The target is a cystatin domain-containing protein from a flowering plant (Magnoliopsida).

Target sequence: MAFSASFSRSFSLLVIFSFLSLRFSSALRPGGRSAIPNVKSNTEVQDLGKFCVEKYNQVHDSRLVFSEVVQGERQVVSGMKYYLLIEAKDGDVLKKFDAVVVVQAWRHSKQMLSFSPSTD

Starting nanobody, numbered sequentially along the chain: QVKLEESGGGLVQAGRSLRLSCAASEHTLSKYTMGWFRQAPGKERESVAVIFRLDGGTSYADSVKGRFTISRDNAKKTLYLQMNSLKPEDTAVYYCAADTKGNLLFDSWGQGTQVTVSS

In silico complex, binder last:
């Protein structure tokens, strides 16, 4: 009937929109972020995570002990921006932290933008 | 350090393509993270595309994603940047670079090649 036809057309538009939305989302991934494969064995990313913990300790007079980066993403900006999930010990307690760091190779610069307890 | 020399730049109409080449002094480019960078007049140098040594992955600036492709040919000791659907805002000096120390801080740079995209 009219409601059925309207519902059917609405469902078809939702499916087409969802498909287009998924394609656009996939093609327009936020800021070109991509997962870093095999993060735990990537010595360059592990060293970057260690830098973040050391920088946090320096700024906040803290004593976190770096353990490992457990996952991460990277993104080309004006340099390379890294989004890292870092495990570090606070005393005897293993905790997780989210860190964002930008590396500008031509300036020989690493700048930690944020470091905070993870909600994961 | 690795000696790097770019070529393939020039004047090109918008919508057309260019391929940049970066000749290297060493046979095995895959042992280095390498990238293409660019600097437009009055702007800071920026990353365009990077190919990573440890995972073989590639990353692109959003402004070039889907249009540019980084690749390398170890036999020819050459890094490439295929640039399709060029836009006037792609006008810049393009640099090839390598991270020979594995610290994500690129230490070897070419002299650059000019790309000019006209409307």
């Amino acid at each position: 009937m009219a409601f059925s036809a309207s519902f059917s057309r609405s469902f078809s538009l939702l499916v087409i929109f969802s498909f287009l939305s998924l394609r656009f989302s996939s093609a327009l991934r936020p800021g070109g972020r991509s997962a870093i494969p095999n993060v735990k064995s990537n010595t360059e990313v592990q060293d970057l995570g260690k830098f973040c913990v050391e920088k946090y300790n320096q700024v906040h007079d803290s004593r976190l002990v770096f353990s490992e980066v457990v996952q991460g993403e990277r993104q080309v900006v004006s340099g390379m921006k890294y989004y890292l999930l870092i495990e570090a010990k606070d005393g005897d307690v293993l905790k997780k932290f989210d860190a964002v760091v930008v590396v500008q190779a031509w300036r020989h610069s690493k700048q930690m933008l944020s470091f905070s307890p993870s909600t994961d | 350090q690795v000696k790097l020399e770019e070529s393939g730049g020039g004047l090109v109409q918008a919508g057309r393509s260019l391929r940049l080449s970066c000749a290297a002094s060493e046979h095995t480019l895959s042992k280095y993270t390498m990238g293409w960078f660019r600097q437009a007049p009055g702007k800071e140098r920026e990353s365009v595309a990077v190919i990573f040594r440890l995972d073989g992955g590639t990353s692109y600036a959003d402004s070039v994603k889907g249009r540019f492709t980084i690749s390398r040919d170890n036999a020819k000791k050459t890094l490439y940047l295929q640039m399709n659907s060029l836009k006037p805002e792609d006008t810049a000096v393009y640099y090839c670079a390598a991270d020979t120390k594995g610290n994500l801080l690129f230490d070897s740079w070419g002299q650059g090649t000019q790309v000019t995209v006209s409307s």

All structures, and every shift in binding described here, come from computation and have not been checked by experiment.

The first mutant changes the binder's aspartate 99 to asparagine and asparagine 103 to tyrosine, both in CDR3. Asp99 lies near the like-charged target Glu44, and Asn103 grazes target Lys110. Predicted binding is greatly reduced. No reliable pose emerges, so the contacts cannot explain why removing an apparent repulsion brings no benefit in this pair.

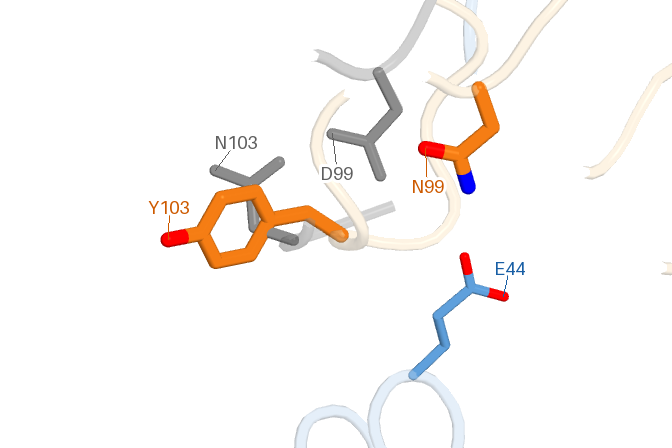
Asn99 and Tyr103 with target Glu44, showing old side chains in gray, new ones in orange and target residues in blue. Dashes in these pictures mark polar contacts in a single prediction; the text goes by what most predictions agree on, which may be fewer bonds.

The next mutant combines aspartate 99 to glutamate with phenylalanine 106 to leucine, whose original ring rests on target Ala105. The pair is expected to hurt severely. The complex cannot be modelled with confidence; a longer acid might aggravate repulsion from target Glu44, or leucine might cover Ala105 less well.

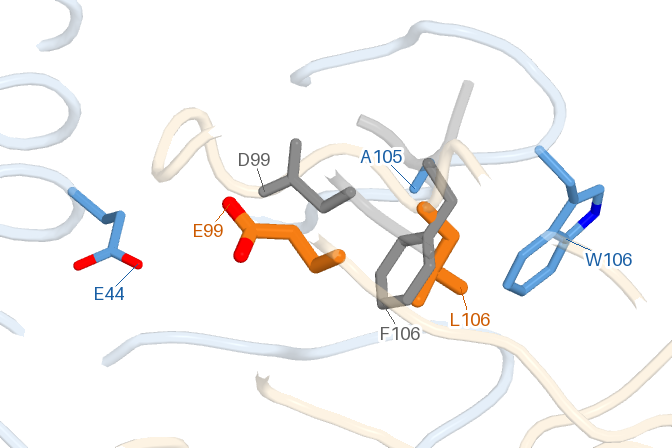
Glu99 and Leu106 with target Glu44, Ala105 and Trp106.

In CDR2, leucine 54 to serine is paired with glycine 57 to tryptophan. Leu54 lies against target Asn42 and Glu44, while Gly57 only brushes target Arg74. This mutant is expected to be a much weaker binder. Its placement is uncertain, and either lost packing at 54 or excess bulk at 57 could be responsible.

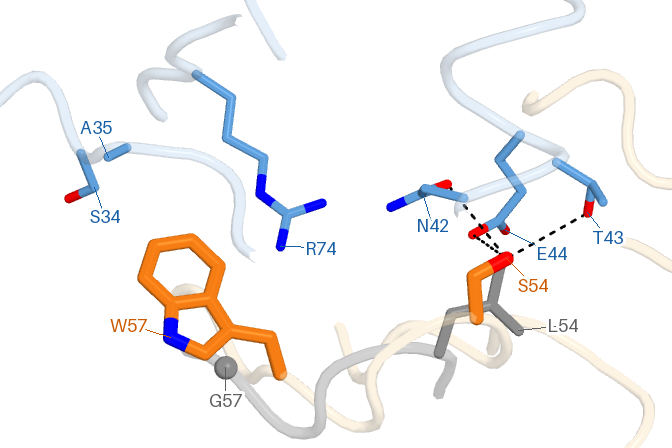
Ser54 and Trp57 with target Asn42, Glu44 and Arg74.

Phenylalanine 52 to leucine and leucine 54 to asparagine alter the binder's contacts with target Arg74 and Met80, and with Asn42 and Glu44, respectively. The combination is predicted to be highly damaging. No dependable pose is found, perhaps because both mutations remove nonpolar surface.

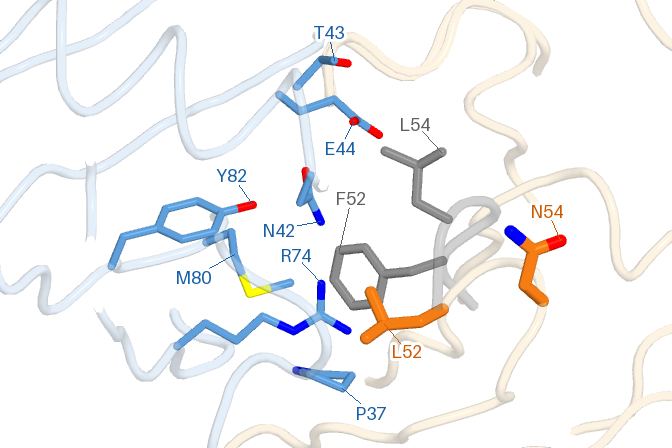
Leu52 and Asn54 with target Asn42, Glu44, Arg74 and Met80.

Aspartate 55 to arginine comes with glycine 102 to glutamine. Asp55 contacts target Pro37 and forms a salt bridge with Arg74, whereas Gly102 scarcely reaches target Glu44. Predicted binding falls sharply. The binding mode is unresolved, but a positive charge facing target Arg74 is a plausible cause.

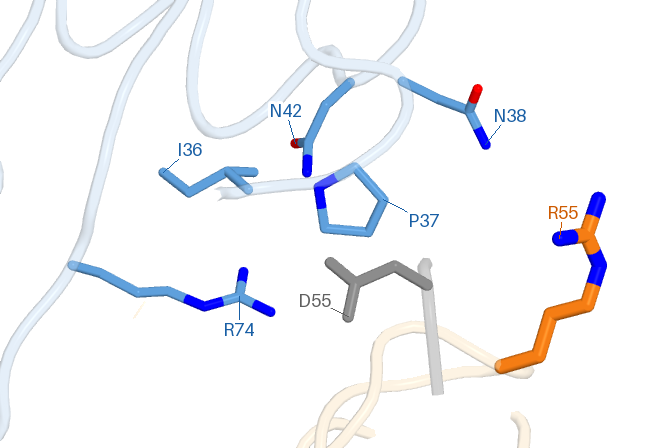
Arg55, overlaid on the parent's pose, with target Pro37 and Arg74.

Leucine 54 to tyrosine, beside target Asn42 and Glu44, is combined with phenylalanine 106 to leucine, over target Ala105. This is expected to hurt. Both positions keep their partners, Tyr54 adds hydrogen bonding to target Thr43, and binder Leu104 reaches target Leu48. However, framework Glu46 and Ser47 lose their packing on target Ser78 and Gly79, which may outweigh those gains.

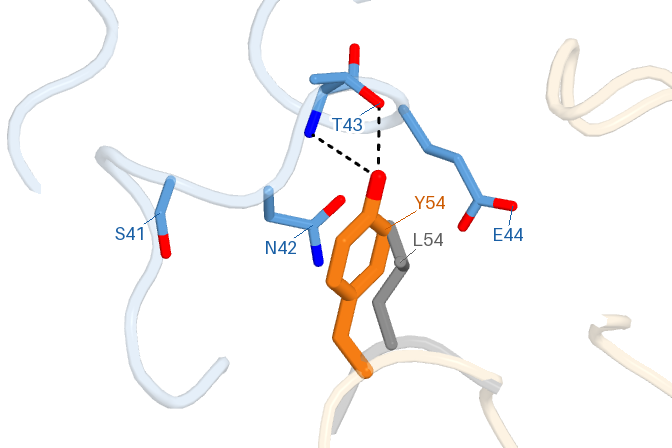
Tyr54 with target Asn42, Thr43 and Glu44.

Another mutant carries phenylalanine 52 to isoleucine and leucine 105 to valine. Phe52 covers target Arg74 and Met80, and Leu105 sits against target His108 and Lys110. A far weaker binder is expected. No convincing complex forms, possibly because the smaller, β-branched side chains fall short of these surfaces.

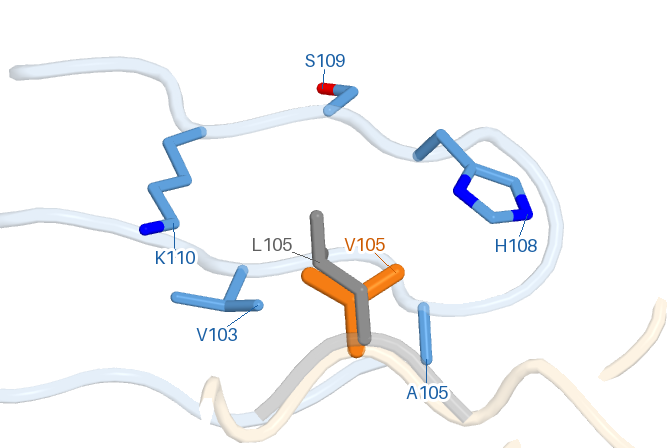
Val105, overlaid on the parent's pose, with target His108 and Lys110.

Leucine 104 to isoleucine and leucine 105 to tyrosine change adjacent CDR3 residues, the former touching target Glu44 and Tyr82, the latter His108 and Lys110. Predicted binding is strongly reduced. The pose is unreliable, and since both replacements remain largely hydrophobic, shape may matter here.

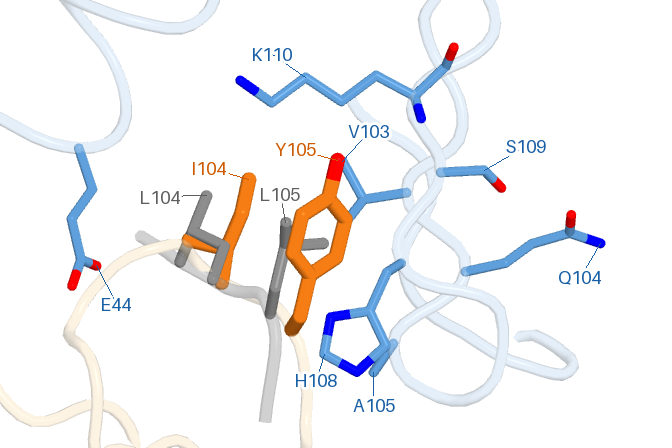
Ile104 and Tyr105 with target Glu44, His108 and Lys110.

Leucine 54 to isoleucine is paired with glycine 57 to leucine, at the positions that meet target Asn42 and Glu44 and skim Arg74. The pair is expected to help. Ile54 keeps the old contacts, and Leu57 now rests on target Pro37. Covering that nonpolar ring is a likely benefit, though neither mutation is isolated. This mutant becomes the parent.

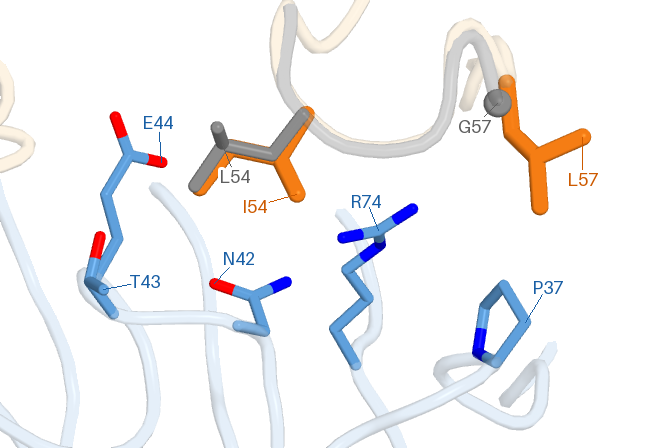
Ile54 and Leu57 with target Pro37, Asn42 and Glu44.

On this parent, leucine 104 to isoleucine accompanies leucine 105 to phenylalanine, again at the contacts with target Glu44 and Tyr82, and His108 and Lys110. The mutations are predicted to be very damaging. No trustworthy pose results. Ile104 is shared with the Tyr105 mutant, so its branching could explain both outcomes, as could a ring at 105.

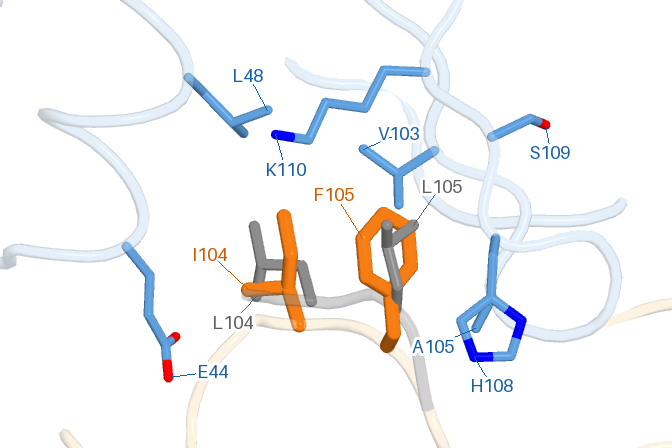
Ile104 and Phe105 with target Glu44, His108 and Lys110.

Arginine 53 to glutamate is combined with isoleucine 54 to leucine. Arg53 forms a salt bridge with target Glu44, and Ile54 touches that residue and Asn42. Predicted binding drops steeply. The complex is poorly defined; because the starting design accommodates Leu54, turning the salt bridge into a repulsion is the likelier cause.

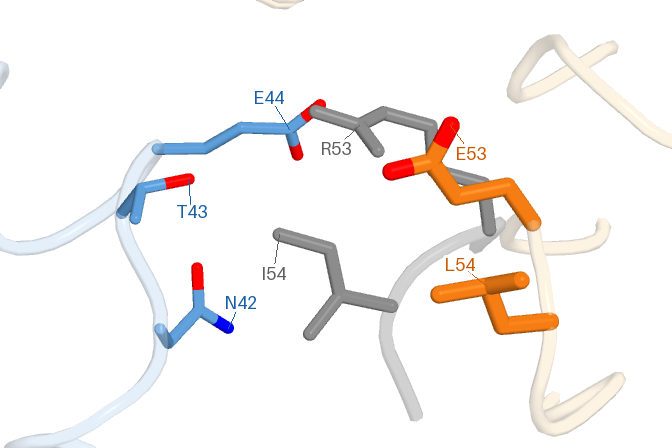
Glu53 and Leu54, overlaid on the parent's pose, with target Asn42 and Glu44.

Isoleucine 54 to serine and leucine 104 to glutamate replace side chains that both lie against target Glu44, with Asn42 and Tyr82 as their other partners. This mutant is expected to bind far more weakly. It has no credible pose, perhaps because it loses nonpolar packing while bringing another acid near target Glu44.

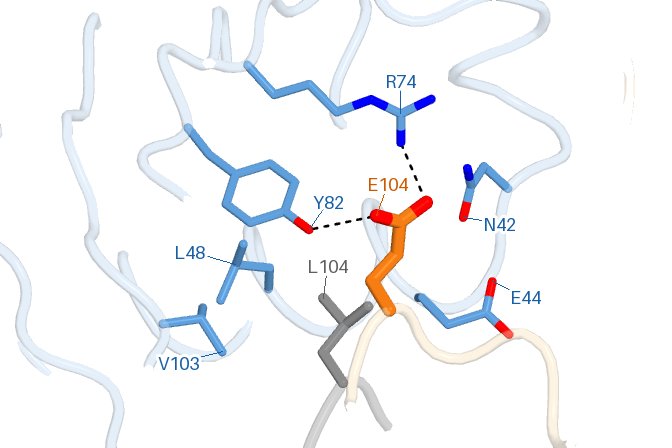
Ser54 and Glu104 with target Asn42, Glu44 and Tyr82.

Phenylalanine 52 to leucine and phenylalanine 106 to isoleucine remove the rings on target Arg74 and Met80, and on Ala105. The pair is expected to hurt substantially. Ile106 gains backbone hydrogen bonds to target Ala105 and His108, and several other contacts form. Yet Leu52 hardly reaches its partners, and the binder's framework Glu44 and Arg45 lose packing and, for Glu44, hydrogen bonding with target Trp106. These losses probably dominate.

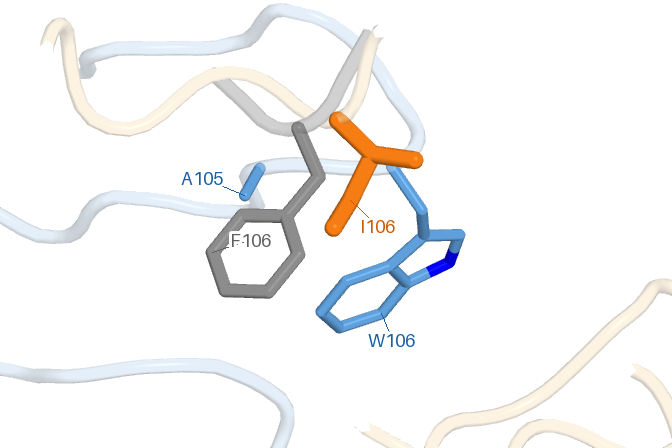
Ile106 with target Ala105 and Trp106.

Leucine 57 to isoleucine, on target Pro37, is joined by glycine 102 to serine, at the fringe of target Glu44. Predicted binding is reduced. Ile57 still meets Pro37 and Ser102 now lies against Glu44, so the contacts offer no clear explanation.

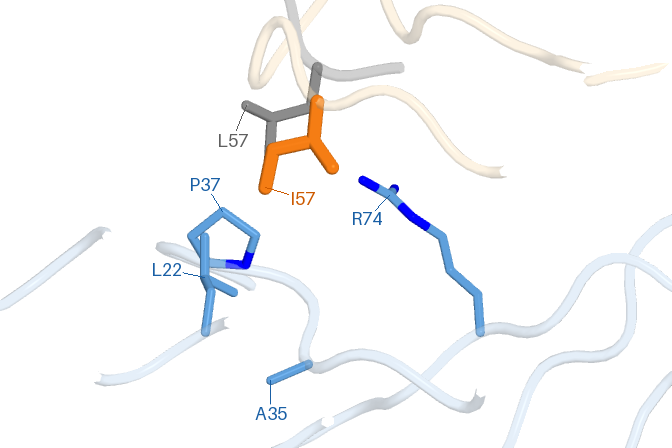
Ile57 with target Ala35, Pro37 and Arg74.

Serine 59 to leucine is paired with glycine 102 to arginine. Ser59 makes only glancing contact with target Ser34, Arg74, Val76 and Met80, as Gly102 does with target Glu44. The combination is predicted to be advantageous. Leu59 settles against Arg74 and Met80, plausibly extending the nonpolar patch. Arg102 remains marginal to Glu44, although its charge could contribute. Both mutations pass into the new parent.

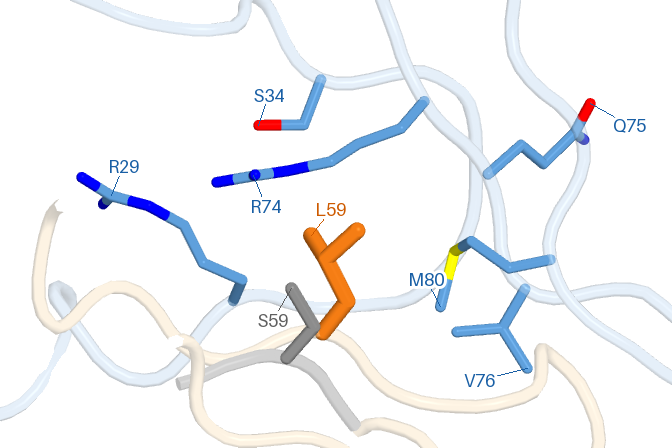
Leu59 with target Arg74, Val76 and Met80.

Threonine 33 to serine in CDR1 comes with valine 50 to tyrosine in CDR2. Thr33 grazes target Glu44, and Val50 contacts target Met80. The mutant is expected to be a stronger binder. Ser33 stays peripheral, Tyr50 spans target Val76 and Met80, and binder Leu104 gains contact with target Leu48. The ring's wider coverage is a likely reason, though its effect cannot be separated from that of Ser33. This mutant becomes the parent.

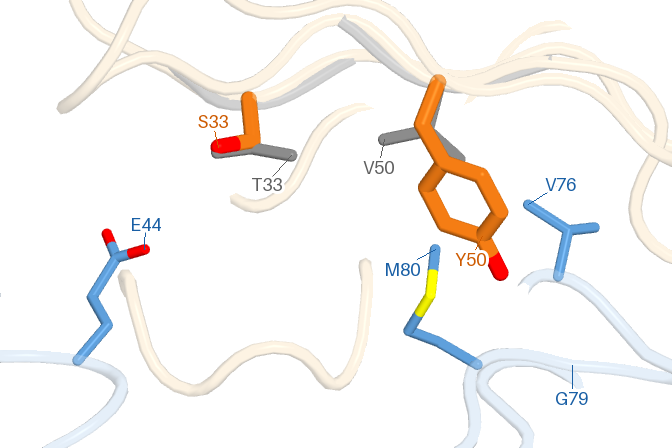
Tyr50 and Ser33 with target Glu44, Val76 and Met80, with the previous binder overlaid on the new pose.

Aspartate 55 to tryptophan and phenylalanine 106 to methionine replace the residue contacting target Pro37 and Arg74 and the ring on target Ala105. Predicted binding is essentially unchanged. Trp55 gives up the salt bridge but lies on target Pro37 and Asn38, while Met106 retains Ala105. Binder Ile54 trades target Glu44 for Pro37, and Leu104 reaches target Val103. New packing may offset the losses, and the parent is kept.

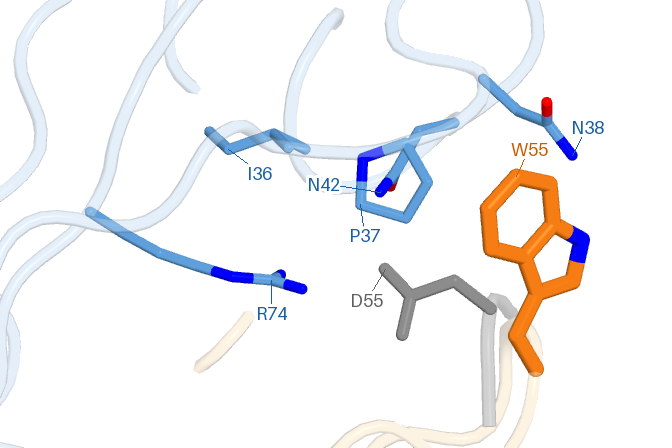
Trp55 with target Pro37, Asn38 and Arg74.

The best design carries Ser33, Tyr50, Ile54, Leu57, Leu59 and Arg102. Its interface is modelled with confidence, and its predicted binding is greatly improved over the start.

Final sequence: QVKLEESGGGLVQAGRSLRLSCAASEHTLSKYSMGWFRQAPGKERESVAYIFRIDGLTLYADSVKGRFTISRDNAKKTLYLQMNSLKPEDTAVYYCAADTKRNLLFDSWGQGTQVTVSS

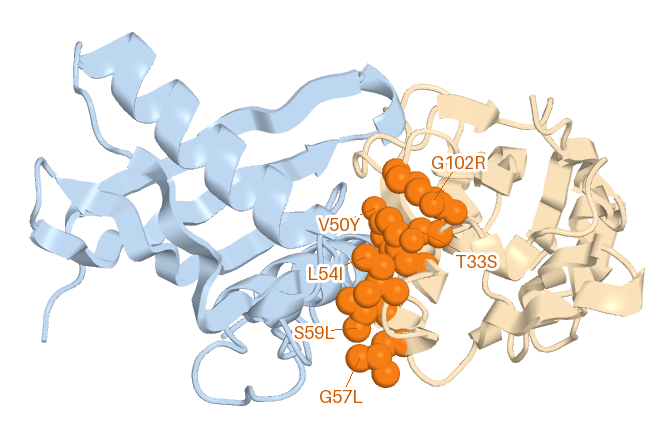
The final complex, with the target in pale blue, the binder in pale orange and side chains that differ from the start as orange spheres.

Against this target, the predictions favor broad nonpolar coverage of Val76, Met80 and the Arg74 side chain, supplied by aromatic binder residues at 50 and 52 and leucine at 59. They also favor leucine at 57 on target Pro37 and isoleucine or leucine at 54. Target Glu44 suits a positive neighborhood, with binder Arg53 forming a salt bridge and Arg102 lying against it in the final model. Binder Asp55 pairs with target Arg74, though tryptophan is tolerated there alongside Met106.

In CDR3, the predictions favor keeping Leu104 on target Glu44, Leu48 and Tyr82, Leu105 on target His108 to Lys110, and phenylalanine or methionine at 106 on target Ala105. The framework's Phe37, Glu44, Arg45 and Trp109 around target Trp106, and its Ser47 at target Gly79, also appear worth preserving. The predictions disfavor charge reversal at 53 or 55, aliphatic replacements at 52, small polar residues at 54, and the substitutions tried at 99, 104 and 105. Because every mutation comes in a pair, these preferences for individual positions remain inferences.